# Shaping a minibinder against carbon monoxide dehydrogenase subunit G

The site on subunit G of carbon monoxide dehydrogenase from Chloroflexota poses a problem of mixed chemistry. Valine-rich strands lie beside helices in which leucine and isoleucine mingle with glutamine, lysine and arginine. A binder has to cover the greasy surface without stranding the polar and charged groups away from water.

Target sequence: MHIEGSYDFDFERELVWDVLMDIDVLGSIIPGSKGLEEIGENKYQSKLAVRVGPVNGKFESKFELVDIDKPESYRILVEGKGPAGHVTGAGTIRLAQDGSGTVMHYAGDARIGGRIAAVGQRLLDVAAKQIAKQALRKLSKQIEARLETAG

Starting minibinder, 91 residues: NDAEENQEVIDLLEASLAFLYGLPASVRERFRAQLEDVMRMFREHKRMVREGDGSEEQQEAIDDYAQDLLFKVIVLAVMMLEARAEEEAAQ

Predicted structure:
Amino acid sequence: MHIEGSYDFDFERELVWDVLMDIDVLGSIIPGSKGLEEIGENKYQSKLAVRVGPVNGKFESKFELVDIDKPESYRILVEGKGPAGHVTGAGTIRLAQDGSGTVMHYAGDARIGGRIAAVGQRLLDVAAKQIAKQALRKLSKQIEARLETAG
Amino acid sequence: NDAEENQEVIDLLEASLAFLYGLPASVRERFRAQLEDVMRMFREHKRMVREGDGSEEQQEAIDDYAQDLLFKVIVLAVMMLEARAEEEAAQ
């Protein structure tokens, strides 16, 4: 599974970077999470629960930010685990100044194993695209909110 | 654009649900309530897309609903496929 794309922010790169690295912001853009637990330096854990009737799908994710080059780039290492399967992956976030704004470039790869892989690659790819789309929208709104309060 | 992305999600959900409804009747009966719930959600998702006003707020609500529905369909699919495999092993 591979995702990549870009997103334009009408804000300076340093501000976008500061928001991206804020643990409260990171926790608010992760689906199903009520927050992140910091479990070490630049290491985080979150939990997702999906309920279908009496069936409860639980999934635990751990991720680590590495190769941090403020305010330009970092890599993210992801491990996810639940009864239905597991995910391992890595991604890169890179910010480029574009006039008074910022272009974020993202790319990532993931490997999915266990019973969840049987549902088919297309369904999983669309779900991943939806997650990324929602995370970027929430991030943009958090940046806007900080500008309104910080000046 | 949003309209094309919304339709892509709808087409995928329809195909995924059609696949689940094609599983053996014994498996479908075990998950009848869950299948009815996700189908009800799918109808609501289609209604939201059809009747949406094009605003960013409405599209965000559509995307939130779609994400939740996609997760539920994935979980249900895993459970139903597992149940089918158990039934085949018992025969």

All structures and binding outcomes here are computed predictions, not measurements. Each mutant is made from and compared with the baseline, the best design so far.

## 1. Ser16 to Val

Ser16, in the binder's first helix, only grazes target Leu123. Changing it to Val is likely a wash, and the baseline stays. The valine does rest against Leu123, but this small nonpolar contact seems to add too little to matter.

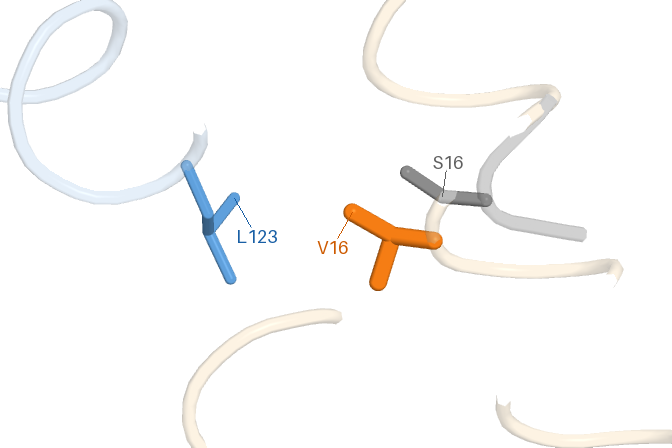
Ser16 to Val beside target Leu123, with the old side chain in gray, the new one in orange and the target residue in blue. Each close-up shows one of several predicted models, with close polar atoms joined by dashes; the description keeps to bonds found in a majority of the models.

## 2. Leu70 to Arg

Leu70, in the binder's third helix, lies against target Gln130. Leu70 to Arg gives a far worse predicted binder and is set aside. No reliable complex emerges, so there are no new contacts to read. A plausible cause is that a long, positive side chain fits poorly against a partly nonpolar helix already rich in positive charge.

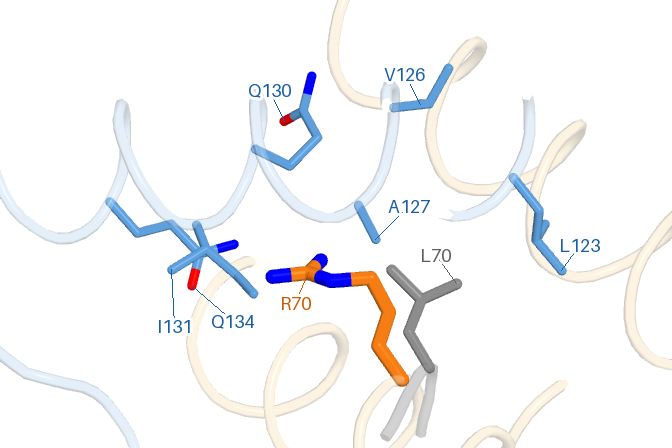
Leu70 to Arg, with target Leu123, Val126, Ala127, Gln130, Ile131 and Gln134.

## 3. Asp63 to Phe

Binder Asp63, in helix 3, hydrogen bonds to target Gln130, touches Gln134 and forms salt bridges with Lys133 and Arg137. The Phe variant's modelled binding underperforms the baseline, so Asp stays.

The ring contacts only Arg137, while binder Gln67 settles against target Ile131. These contacts probably cannot replace a carboxylate that complements a basic, polar patch.

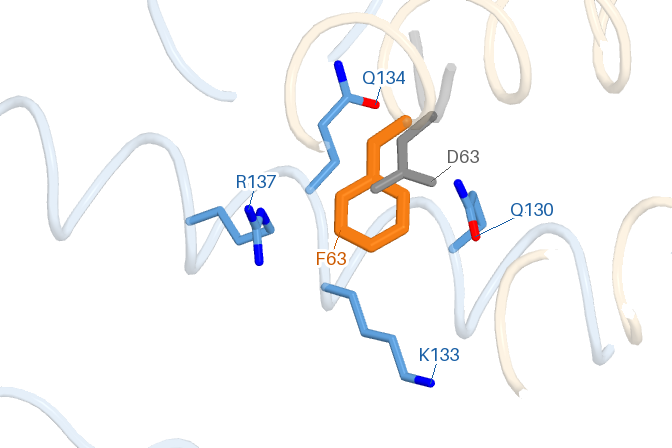
Asp63 to Phe, with target Gln130, Lys133, Gln134 and Arg137.

## 4. Ile74 to Leu

Ile74, in binder helix 3, sits against target Ile116 and Leu123. The predicted affinity conferred by Leu trails that of the baseline, and the mutation is dropped.

Leucine keeps both partners and also reaches target Val119 and Leu124. Elsewhere, binder Phe71 leaves target Pro31, and binder Lys72 loses its hydrogen bond to the backbone of target Arg51. Moving the side chain's branch point may shift how the helix sits, so touching more residues need not mean a better fit.

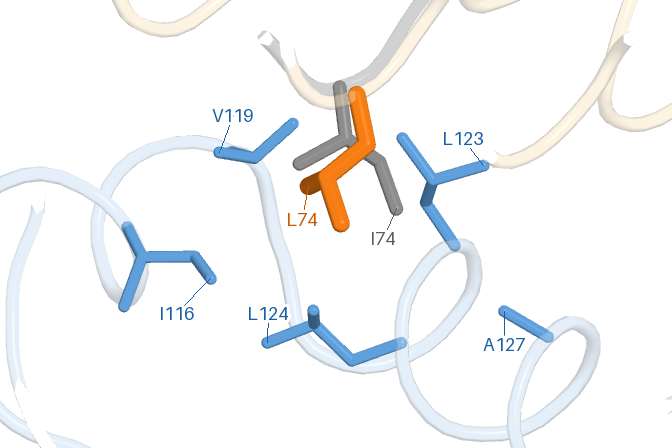
Ile74 to Leu among target Ile116, Val119, Leu123, Leu124 and Ala127.

## 5. Leu12 to Trp

Leu12, in binder helix 1, contacts target Arg122, Leu123 and Val126. In this model, Trp appears to leave the binder worse at binding the target, and it is not kept.

Tryptophan hydrogen bonds to the Leu123 backbone and lies over Val126 and Ala127. The salt bridge to target Lys133 passes from binder Glu5 to Glu8, and binder Leu70 and Ile74 lose touch with target Gln130 and Leu123, respectively. The bulky ring seems to disturb the packing of the neighboring helix.

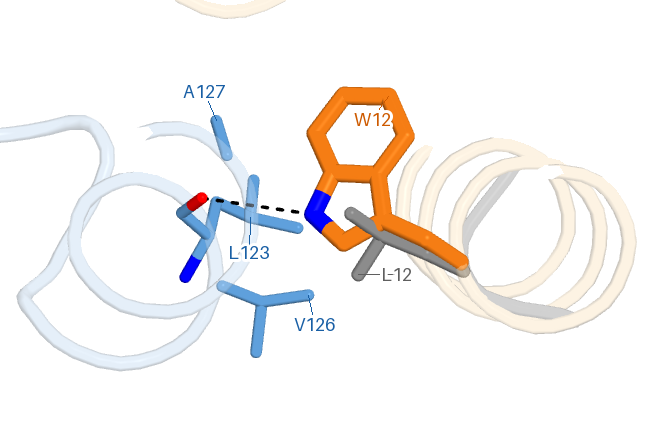
Leu12 to Trp near target Leu123, Val126 and Ala127, with the old binder laid onto the new pose.

## 6. Val9 to Phe

Val9, in binder helix 1, brushes target Val126 and Gln130. Val9 to Phe is likely neutral, leaving the baseline unchanged.

The ring leans on Val126. Binder Leu70 trades Gln130 for target Leu123 and Ala127, and binder Asp63 gains a backbone hydrogen bond with target Gln134. The gains and the loss may roughly cancel.

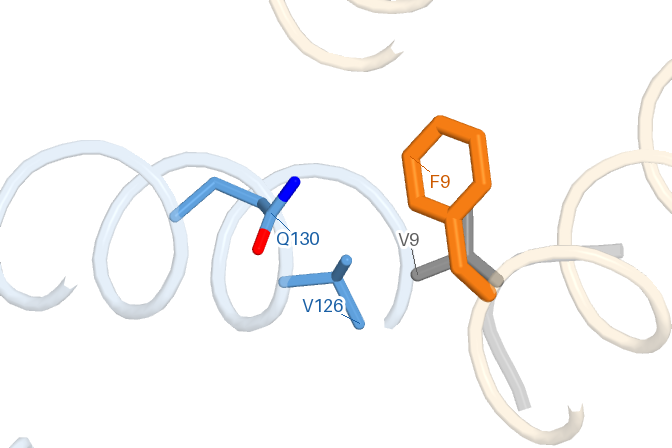
Val9 to Phe, with target Val126 and Gln130.

## 7. Ile74 to Ser and Val78 to Met

In binder helix 3, Ile74 meets target Ile116 and Leu123, while Val78 nestles against target Ala84, Arg115 and Ile116. Ser and Met in their places give a far worse predicted binder, and neither is kept.

The model finds no dependable way to seat this mutant. Serine may strip away nonpolar packing, and methionine may crowd a space suited to valine, but their effects cannot be separated.

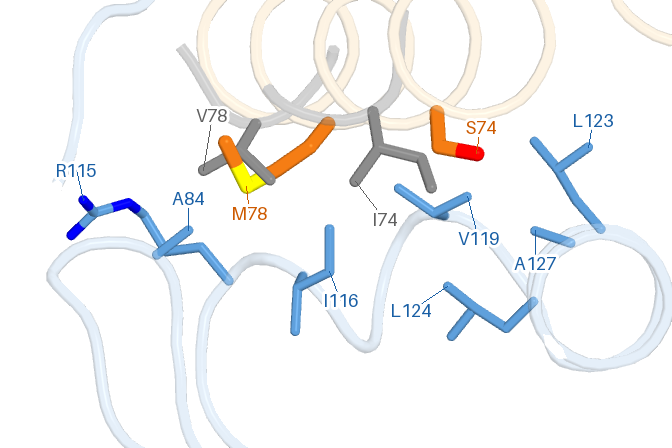
Ile74 to Ser and Val78 to Met, with target residues including Ala84, Arg115, Ile116 and Leu123.

## 8. Gln59 to Phe

Gln59, in binder helix 3, makes only glancing contact with target Lys133. The Phe variant's computed binding falls far below the baseline's, so Gln stays.

The mutant has no trustworthy bound arrangement, and the slight original contact does not explain so large a loss. An aromatic ring may be ill suited to this charged end of the interface.

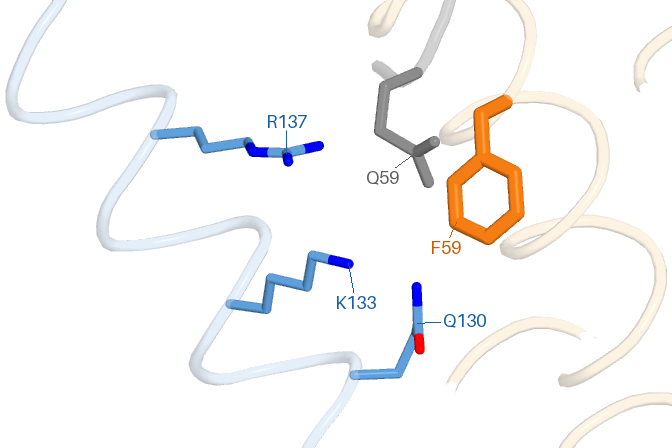
Gln59 to Phe near target Gln130, Lys133 and Arg137, with the variant laid onto the earlier design's pose.

## 9. Glu8 to Phe

Glu8, in binder helix 1, lies just within reach of target Val126 and Lys129. The expected affinity with Phe trails that of the baseline, and Glu is retained.

The ring meets Val126, and binder Ile74 picks up target Leu124, neither of which accounts for the decline. Removing a negative charge near the target's lysines may cost more than the packing returns.

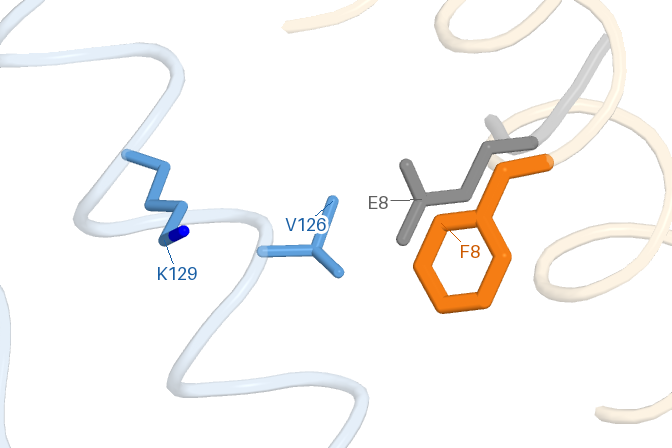
Glu8 to Phe, with target Val126 and Lys129.

## 10. Gln67 to Leu

Gln67, in binder helix 3, sits loosely among target Pro31, Gln130, Ile131 and Gln134. In this model, Leu appears to leave the binder better at binding the target, and this mutant becomes the baseline.

Leucine fits snugly against those same residues, and binder Glu8 gains a salt bridge to target Arg122. Proline, isoleucine and the carbon stems of the glutamines probably form a pocket that suits a hydrocarbon better than an amide, which must shed water to enter.

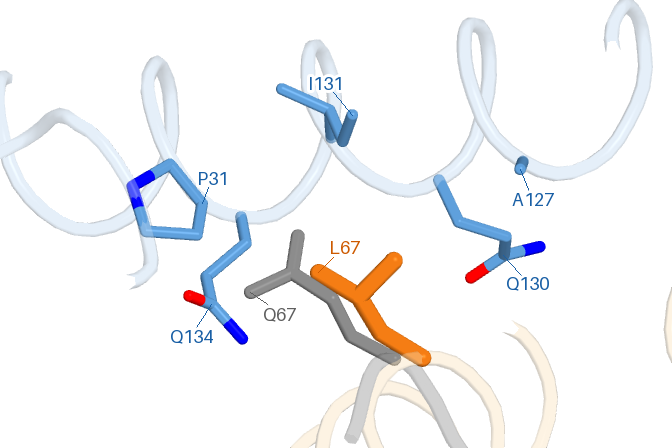
Gln67 to Leu among target Pro31, Ala127, Gln130, Ile131 and Gln134.

## 11. Leu12 to Thr

Binder Leu12 rests on target Arg122, Leu123 and Val126 from helix 1. Leu12 to Thr is likely an improvement, and it joins Leu67 in the baseline.

Threonine keeps those contacts and adds a hydrogen bond to Arg122. Binder Glu8 and Val9 now press against Val126, and Glu8 switches its salt bridge from Arg122 to target Lys129. Taken with the Trp result, this suggests that a compact side chain lets helix 1 settle closer, with the hydroxyl a possible bonus.

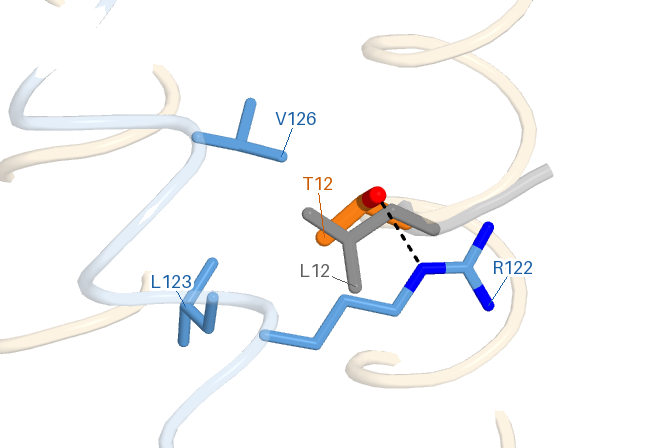
Leu12 to Thr, with target Arg122, Leu123 and Val126.

## 12. Ala77 to Lys

Ala77, in binder helix 3, touches target Val119. Ala77 to Lys brings no appreciable change in predicted binding, so Ala remains.

Lysine keeps the contact and hydrogen bonds to the Val119 backbone, while binder Phe71 slips off target Pro31. The new bond may only repay the cost of restraining a flexible, well-hydrated side chain.

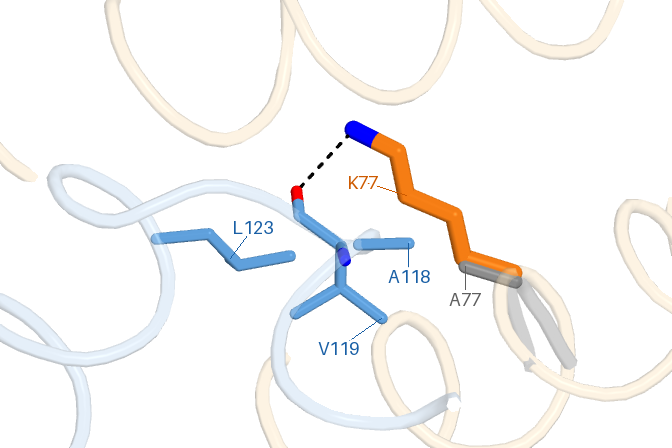
Ala77 to Lys, with target Ala118, Val119 and Leu123.

## 13. Asp37 to Leu and Phe71 to Leu

Asp37, in binder helix 2, has no lasting contact with the target. Phe71, in helix 3, touches target Pro31, Leu48, Val50 and Ile131. With both changed to Leu, modelled binding outperforms the baseline, and both mutations are carried forward.

Leu37 reaches target Val52, binder Gln34 gains target Val55, and Leu71 retains only Val50. Salt bridges from binder Asp2 to target Lys133 and from binder Asp63 to target Arg137 disappear, as does the contact of binder Ile74 with target Ile116. Better nonpolar coverage of the strands, relief of crowding at position 71, or both may outweigh these losses, but neither mutation can be credited alone.

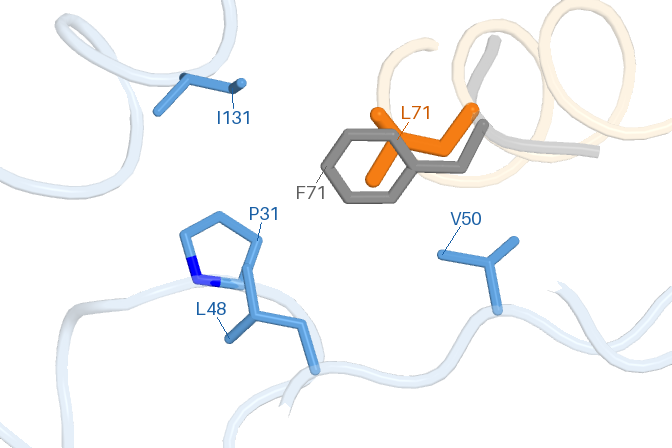
Phe71 to Leu, with target Pro31, Leu48, Val50 and Ile131.

## 14. Ala85 to Gln

Ala85, toward the end of binder helix 3, skims target Arg115. The predicted affinity conferred by Gln about equals that of the baseline, which stands. Glutamine finds no stable partner on the target, probably because this position lies at the water-exposed rim.

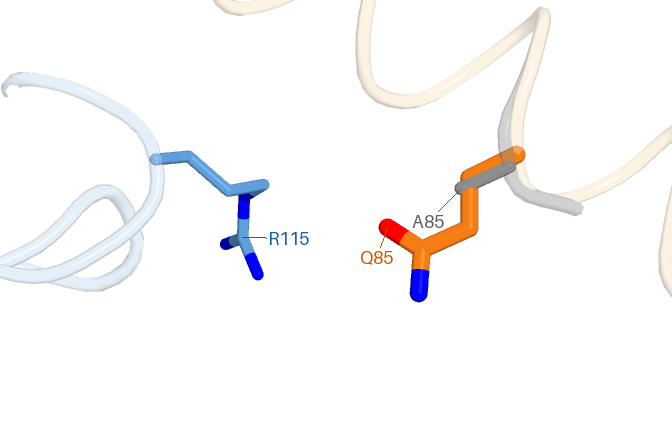
Ala85 to Gln near target Arg115.

## 15. Leu71 to Lys and Val75 to Leu

Both binder residues face the target's strands from helix 3: Leu71 touches Val50, and Val75 touches Val50, Val52 and Gly57. In this model, Lys71 with Leu75 appears to leave the binder worse at binding, and the pair is dropped.

Lys71 still meets Val50, and Leu75 extends its reach to target Arg51, Val55 and Asn56. Binder Glu60 and Asp63 gain salt bridges to target Arg137, and binder Ile74 regains target Ile116. However, binder Leu37 and Leu81 lose target Val52 and Val119, respectively. Either a charge against nonpolar strands or extra bulk at position 75 could be responsible.

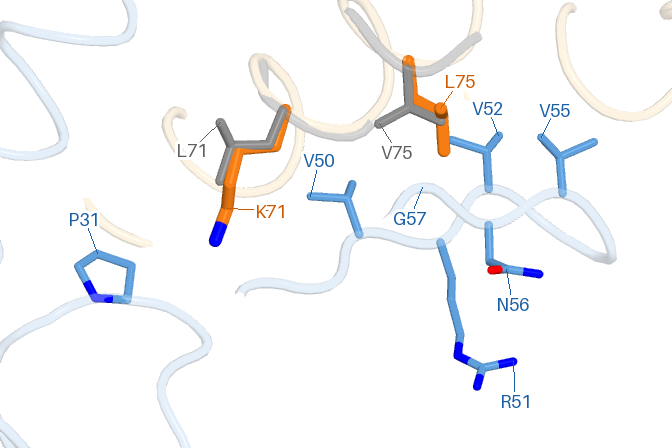
Leu71 to Lys and Val75 to Leu, with target Pro31, Val50, Arg51, Val52, Val55, Asn56 and Gly57.

## 16. Ala77 to Lys alongside Leu37 and Leu71

In the current baseline, binder Ala77 still touches target Val119 from helix 3. Changing it to Lys is likely a wash, and it is not adopted.

The hydrogen bond to the Val119 backbone forms again. Binder Asp2 recovers its salt bridge to target Lys133, while binder Leu81 loses Val119. In both settings, lysine seems to exchange contacts without a net gain.

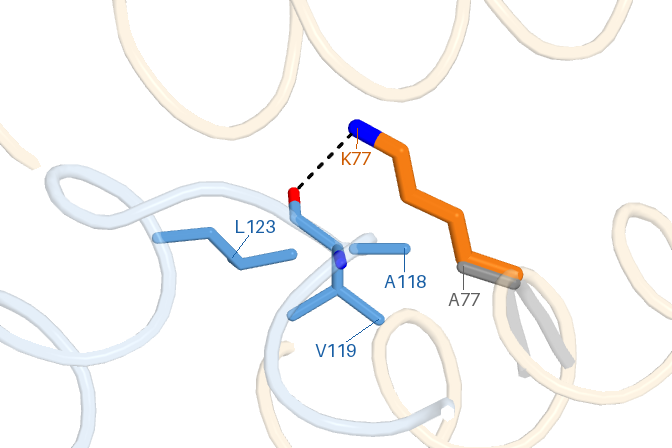
Ala77 to Lys beside target Ala118, Val119 and Leu123.

## The best design

Mutant 13 is the best overall, carrying Leu12 to Thr, Asp37 to Leu, Gln67 to Leu and Phe71 to Leu. Its predicted binding is far better than that of the start, and its interface is modelled with confidence.

Final sequence: NDAEENQEVIDTLEASLAFLYGLPASVRERFRAQLELVMRMFREHKRMVREGDGSEEQQEAIDDYALDLLLKVIVLAVMMLEARAEEEAAQ

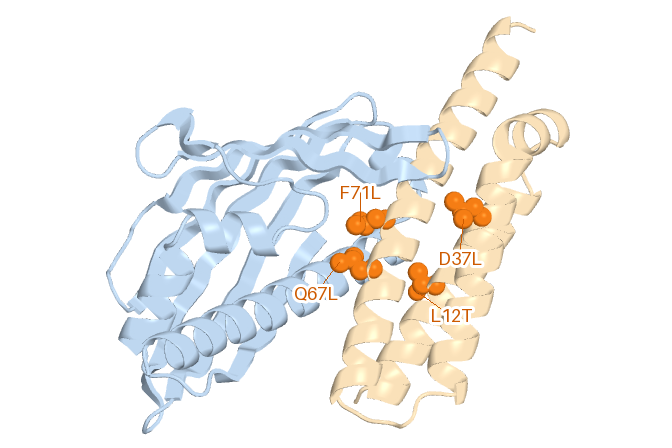
The whole final complex, with the target in pale blue, the binder in pale orange and the side chains that differ from the start as orange spheres.

## What this target wants from a binder

The predictions favor a stripe of medium-sized aliphatic side chains along binder helix 3. Leu67 fills the space by target Pro31 and Ile131, while Leu70, Ile74 and Val78 follow the target's helical surface from Gln130 back to Arg115. Shape appears to matter here, since position 74 prefers Ile even to Leu. Binder Leu71, Val75 and Met79, with Leu37 from helix 2, cover target Val50, Val52 and Val55, and binder Lys72 hydrogen bonds to the backbone of target Arg51.

Around this core, the models favor polar and acidic partners. Compact Thr12 suits target Arg122, and binder Glu5, Glu8, Glu60, Asp63 and Asp64 complement the basic row of target Lys129, Lys133, Arg137 and Lys141.

The predictions argue against Phe at binder positions 8, 59 and 63, Trp at 12 and Arg at 70. They also disfavor Ser74 with Met78 and Lys71 with Leu75, each judged only as a pair. The mutations tried at positions 9, 16, 77 and 85 make little difference, so an added contact alone is a poor guide to predicted binding.